Researcher: The target is the addiction module toxin RelE from Burkholderiales: MAALKVVKTDQFLADLEDVVMFIAQDNVLAAIDMEQHVHSQVDSLVDPNFPRRIGRVPGTLELVVHPNYVVVLQQTNTTVTAFNVLHVARQYP

The starting nanobody is: EVQLVESGGGVVQPGGSLRLSCAASGFLIEDTYMYWYRQAAGIERELIAAITPLGRTTYVDSVKGRFTISRDNSENTMYLQMNSLRAEDTGLYYCARVERAGTSTGYPGPFYESWGQGTLVTVSS

Predicted starting complex, target first:
Amino acid sequence: MAALKVVKTDQFLADLEDVVMFIAQDNVLAAIDMEQHVHSQVDSLVDPNFPRRIGRVPGTLELVVHPNYVVVLQQTNTTVTAFNVLHVARQYP
Amino acid sequence: EVQLVESGGGVVQPGGSLRLSCAASGFLIEDTYMYWYRQAAGIERELIAAITPLGRTTYVDSVKGRFTISRDNSENTMYLQMNSLRAEDTGLYYCARVERAGTSTGYPGPFYESWGQGTLVTVSS
């Protein structure tokens, strides 16, 4: 079984920091836990069978990392790229 | 071995300024989220400011506009510039690193908190 290469863009990293900073104002431990959780979930995408759903933007996939947050992905035969972290309630039409 | 050492505290009058330092060793401050906390007598420590690995900063409302967190990666040192100090800013100031420890198997472990001993700031007339 061929593993995928996981790529995290600069915009993904910046979006994740925004989420972490927002949570940290209320609960630093929860913010650090969320940061590590999102990275761990994205790293699991190396496995082609790890769940990812069809994204709302044509040509994208999504990884649900929290009830309020998804990671926007693009995937080729060899690579999955995490582009963004979006807040579900604010950024879904 | 992780160590954090705060310095720069002292006695100032209301309206004055101080600059606190947090010298780190055993890790690179640019690789982690770093925090400033303060503790007034009889109160739990409260978060006041944070800086991210990308260098982005956040502040609680009570210090926003008066305090500025920064860092010098070449000296592995974080700073807190405190301006327009008020009596309610009196307290023991700590820098902190918080992370979830990994295990040898990659499963998440408990939170690992590294704190300095604190530096005292007293704002009095």

Modeller: Every structure and binding outcome here is a computed prediction, with no assay behind it.

Researcher: Numbering sequentially along each chain, is the interaction likely to be reinforced by the binder edits T52R and R100N?

Modeller: No, likely undermined, and badly. In CDR2, T52 hydrogen-bonds to target E17 and rests against M21; in CDR3, R100 forms a salt bridge with target D33. The variant has no reliable pose, and neither edit can be blamed separately.

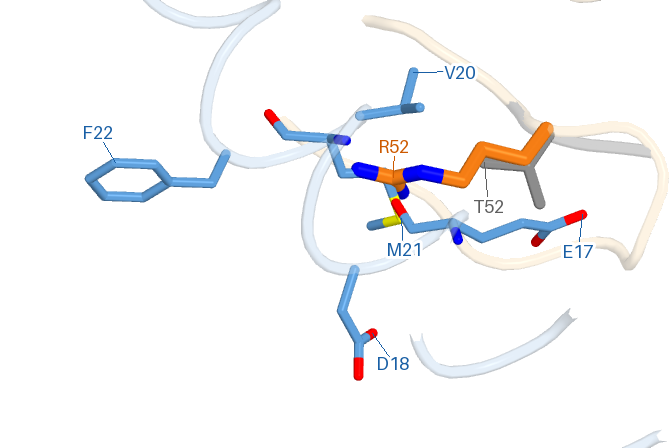
T52R overlaid on the earlier pose near target E17 and M21, with the old side chain gray, the new orange and target residues blue. These views use one predicted model apiece and draw its polar contacts as dashes; a bond that most other predictions lack is treated as absent in the text.

Researcher: If the incumbent, our best design so far, acquires F111L, which direction would binding move?

Modeller: Downward, most likely. F111 in CDR3 lies against target L29, I32 and D33. The smaller leucine may cover that patch less well in this sequence, though its placement is uncertain.

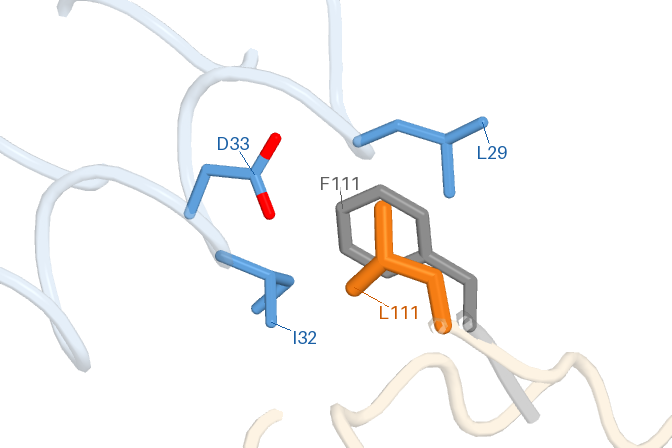
F111L beside target L29, I32 and D33.

Researcher: Should I expect T52R with E113M to boost binding?

Modeller: No, expect a decline. E113 in CDR3 only grazes target L29, whereas T52 sits against target E17 and M21. Arginine may crowd that spot, but the edits are paired and the resulting pose is unclear.

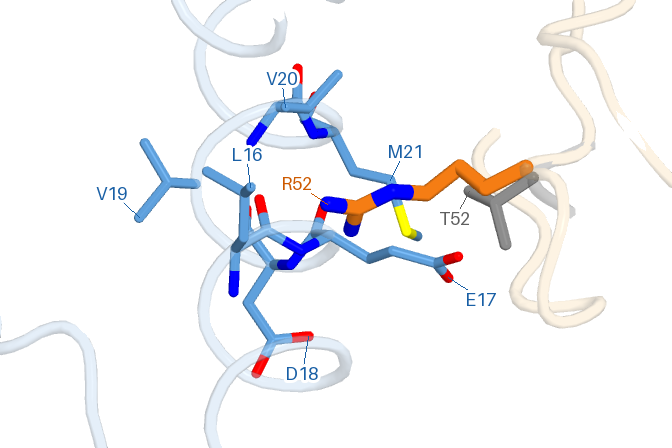
T52R superimposed on the earlier pose, near target E17, V20 and M21.

Researcher: Are T57L and F111L together likely to reinforce the interaction?

Modeller: No, they likely undermine it. T57 in CDR2 only brushes target M21, and the ring covering target L29, I32 and D33 is again removed. Neither leucine can be placed with confidence.

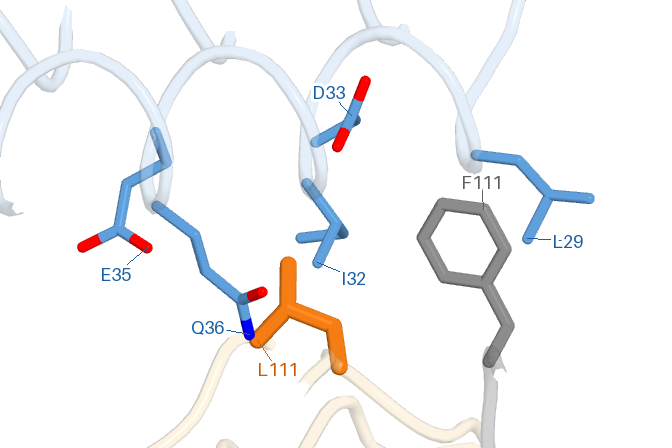
F111L laid onto the earlier pose, near target L29, I32 and D33.

Researcher: Suppose the incumbent acquires Y33W. Where does binding go?

Modeller: Downward, most likely. Y33 in CDR1 nestles against target V20, I32 and E35. Tryptophan's larger ring may not fit there, although no dependable pose confirms that.

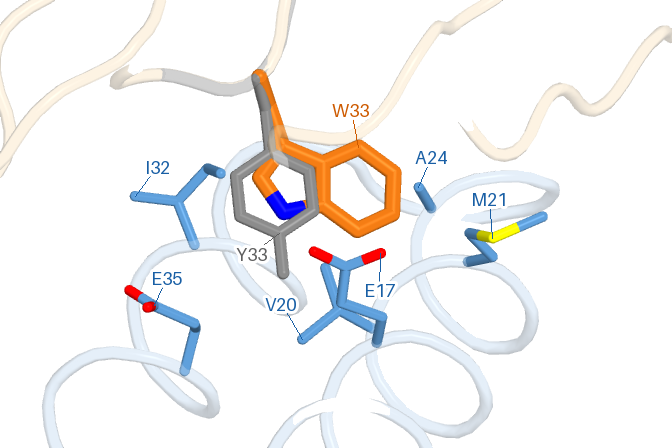
Y33W overlaid on the earlier pose, among target V20, I32 and E35.

Researcher: Should I expect a boost from Y33V with T58F?

Modeller: No, expect a steep decline. Valine lacks the reach of Y33, and phenylalanine lacks the hydroxyl of T58, a CDR2 residue that touches target M21 and hydrogen-bonds to Q25. Either loss could matter; the new contacts are unresolved.

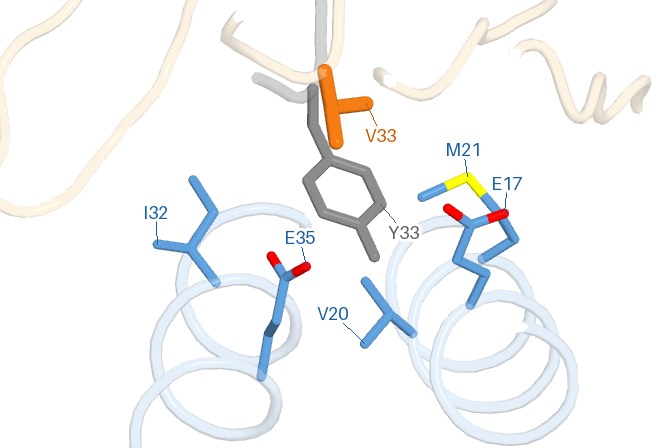
Y33V with target V20, I32 and E35.

Researcher: Is the interaction likely to be reinforced by E99S?

Modeller: No, likely left as is. E99 in CDR3 skims target I32 and Q36, and serine skims only I32. Binder R100 gains packing against target D33, but the edit appears peripheral and is not kept.

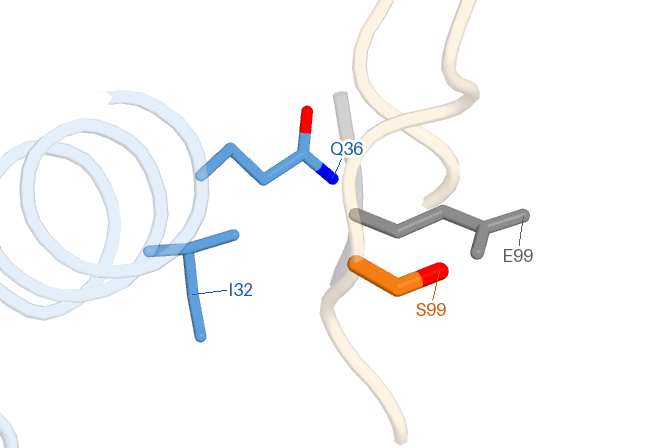
E99S near target I32 and Q36.

Researcher: Which way would T57Y move binding?

Modeller: Downward, most likely. T57 has only glancing contact with target M21, and the tyrosine variant has no trustworthy pose, so the contacts don't explain the decline.

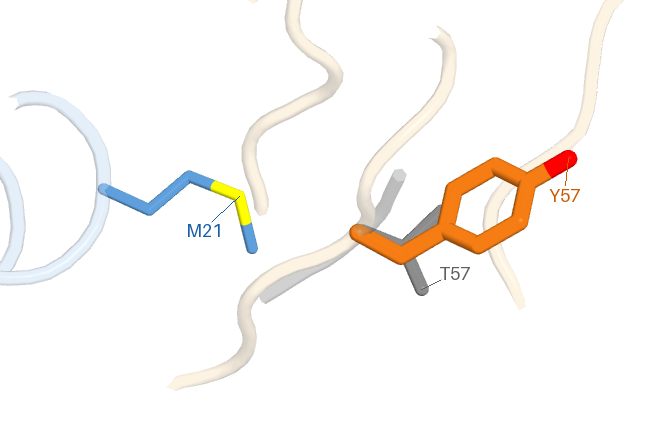
T57Y laid onto the earlier pose beside target M21.

Researcher: Should I expect T52S to boost binding?

Modeller: Yes, a boost is likely, and this becomes the incumbent. Serine keeps the hydrogen bond to target E17 and the packing against E17 and M21. Binder Y33 loses contact with target I32 but gains a hydrogen bond to E35, and the binder's Y59 backbone gains one to target Q25. Shedding a methyl group while keeping the hydroxyl may let the loop settle better.

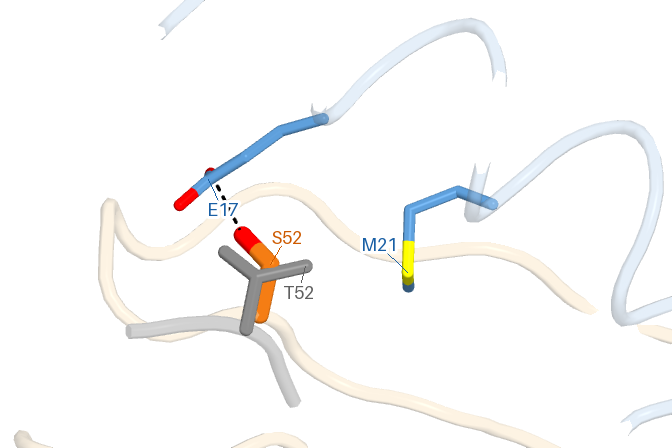
T52S beside target E17 and M21.

Researcher: Is T105K likely to reinforce the interaction?

Modeller: No, it likely changes little, and it is not kept. T105 in CDR3 has no lasting target contact, and lysine merely brushes target S40 and S44. The bond from binder Y59 to target Q25 disappears without evident cost.

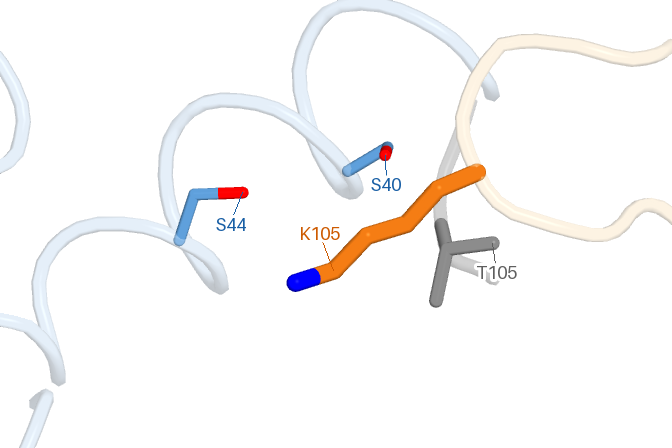
T105K near target S40 and S44.

Researcher: If the incumbent acquires E113L, which direction would binding move?

Modeller: Sharply upward, most likely, so it joins T52S. Glutamate makes no steady contact here, while leucine lightly touches target V28 and L29. Removing a charge beside that hydrophobic patch may help its neighbours seat: binder Y33 regains target I32, and binder V98 meets target L29. Binder R100 trades its salt bridge to target D33 for a hydrogen bond to Q36, and binder F111 leaves target L29.

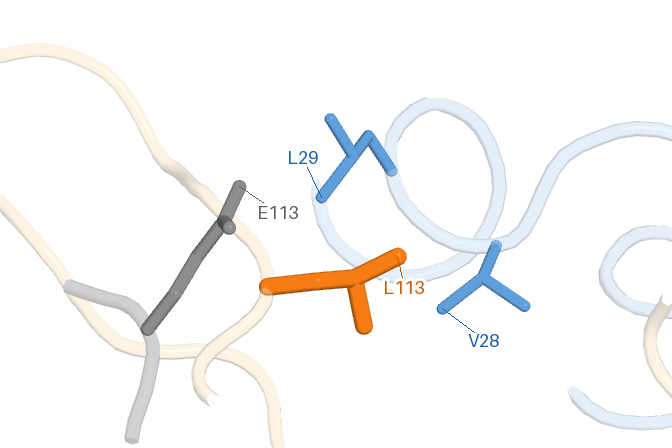
E113L beside target V28 and L29.

Researcher: Should I expect a boost from L113I?

Modeller: No, expect a large decline. Isoleucine loses the light touch on target V28 and L29, and the packing of binder Y33 on target I32 and binder V98 on target L29 goes too, though some earlier contacts return. Hydrophobicity alone seems insufficient; branching next to the backbone may be a poor fit.

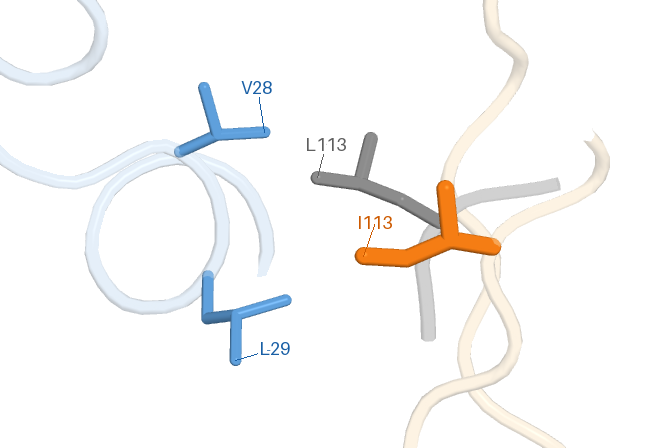
L113I with target V28 and L29.

Researcher: Is the interaction likely to be reinforced by Y33H with R56H?

Modeller: No, likely severely undermined. Y33 contacts target V20, M21 and I32 and hydrogen-bonds to E35, while R56 in CDR2 forms a salt bridge with target D18. Histidine, shorter and mostly neutral, may fill neither role, but the pose is uncertain and the effects are inseparable.

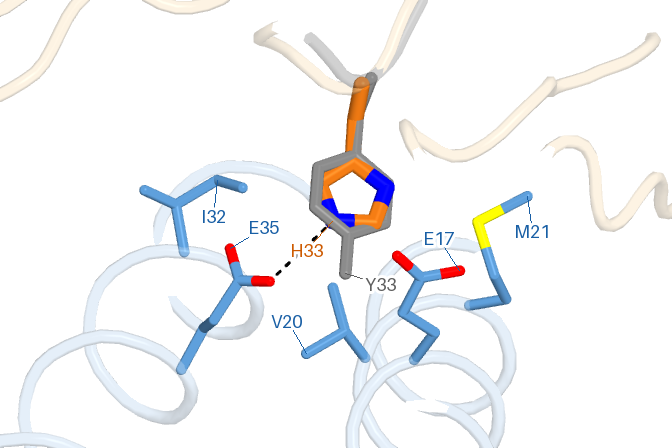
Y33H among target V20, M21, I32 and E35.

Researcher: Suppose the incumbent takes Y35M and G55Y. Where does binding move?

Modeller: Probably nowhere, so the incumbent stands. Methionine takes over the contact that Y35 in CDR1 makes with target V28. In CDR2, G55 has no steady contact, and tyrosine only grazes target E17. Packing shifts elsewhere bring no net gain.

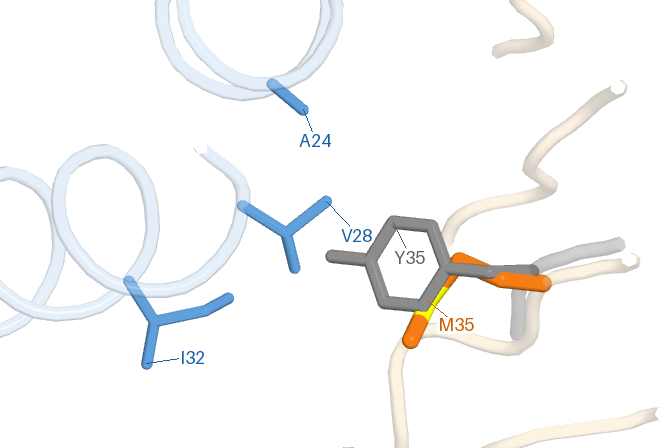
Y35M near target A24, V28 and I32.

Researcher: Should I expect P53R with T58R to boost binding?

Modeller: No, expect a decline. P53 in CDR2 hardly reaches target E17, whereas R53 makes a backbone hydrogen bond to it and a salt bridge to target E35. R58 keeps target M21 and adds F22, but loses the hydrogen bond to Q25. Added contacts need not improve a design.

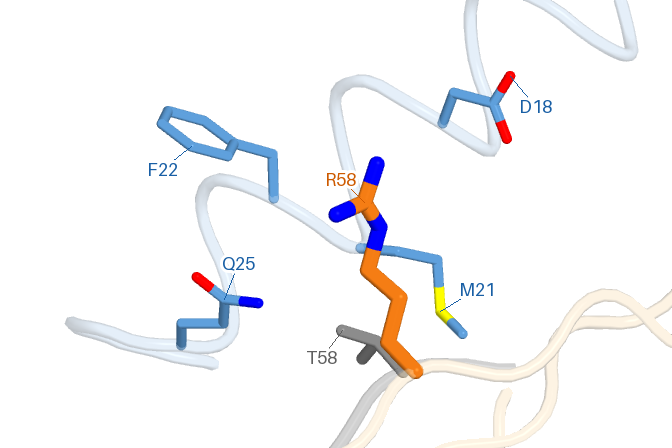
T58R among target M21, F22 and Q25.

Researcher: Are I51L and F111L together likely to reinforce the interaction?

Modeller: Yes, likely reinforced, and both are carried forward. Position 51 in CDR2 brushes target M21 before and after. L111 keeps target I32 and D33 but drops Q36. Binder R100 recovers its salt bridge to target D33, while binder Y33 and T58 lose their hydrogen bonds. F111L alone hurts the starting design, so I51L or the edits already kept may change what suits this position.

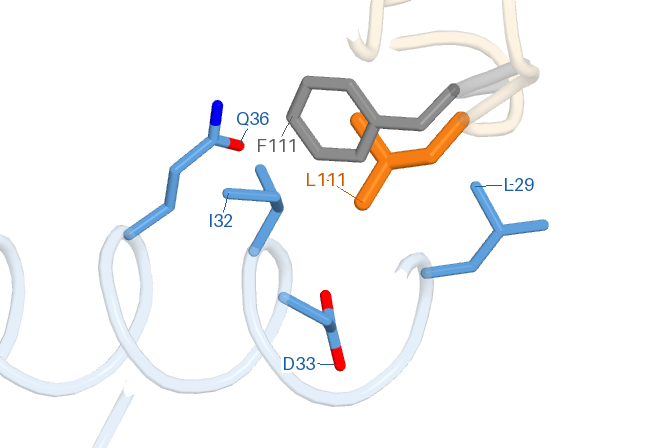
F111L with target L29, I32, D33 and Q36.

Researcher: If this incumbent acquires P53R alone, which direction would binding move?

Modeller: It probably stays flat, so proline remains. Arginine again bonds to target E17 and E35, but binder S52 loses packing on target E17, and binder R56 its hydrogen bond to target A14. Gains and losses may cancel. That hints at T58R as the earlier pair's liability, although the incumbent differs.

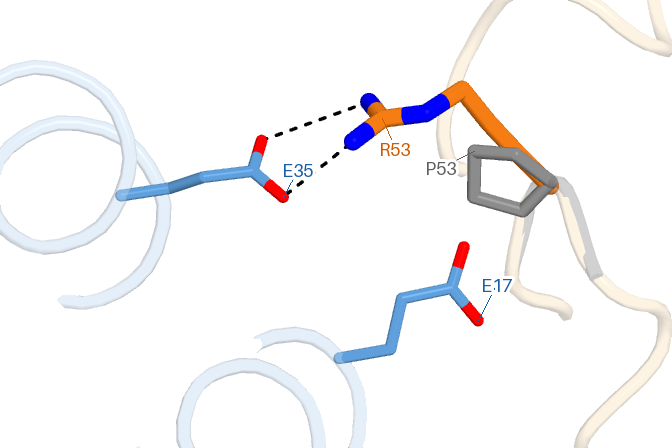
P53R near target E17 and E35.

Researcher: Should I expect Y35I to boost binding?

Modeller: No, expect a steep decline. Isoleucine still meets target V28, but the binder's framework L47 loses that contact, and binder L54 and R56 lose contacts with target A14, though hydrogen bonds return elsewhere. Since methionine is tolerated alongside G55Y, the short, branched shape may be the trouble.

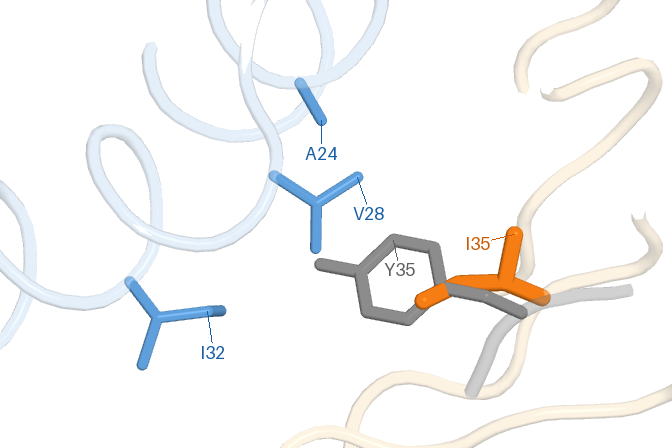
Y35I beside target A24, V28 and I32.

Researcher: Which design is best overall?

Modeller: The one carrying I51L, T52S, F111L and E113L, predicted to bind far better than the start: EVQLVESGGGVVQPGGSLRLSCAASGFLIEDTYMYWYRQAAGIERELIAALSPLGRTTYVDSVKGRFTISRDNSENTMYLQMNSLRAEDTGLYYCARVERAGTSTGYPGPLYLSWGQGTLVTVSS

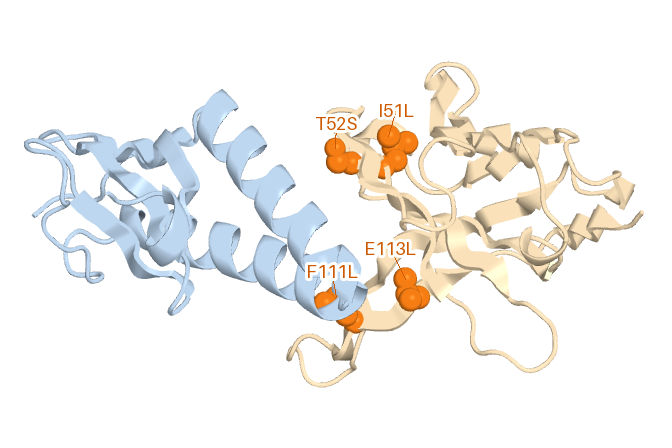
The final complex, with the target pale blue, the binder pale orange and side chains that differ from the start as orange spheres.

Researcher: What does this target want from a binder?

Modeller: The predictions favor hydrophobic cover for its helical surface, with polar partners for the acidic residues alongside. Binder Y33 spans target V20, M21, I32 and E35. Binder Y35 and L47 cover target V28, while binder V98 and L111 meet target I32. Position 113 favors leucine near target V28 and L29, and leucine at 111 is favored only together with the other retained edits.

On the polar side, they favor a small hydroxyl side chain at binder 52 and the backbone of binder L54 facing target E17. Arginine at binder 56 pairs with target E17 and D18, and arginine at binder 100 with target D33 and Q36.

They disfavor isoleucine at binder 35 or 113, tryptophan at 33 and tyrosine at 57. Arginine at 52, smaller residues at 33 and bulky ones at 58 also look unfavorable, though that evidence comes only from paired edits.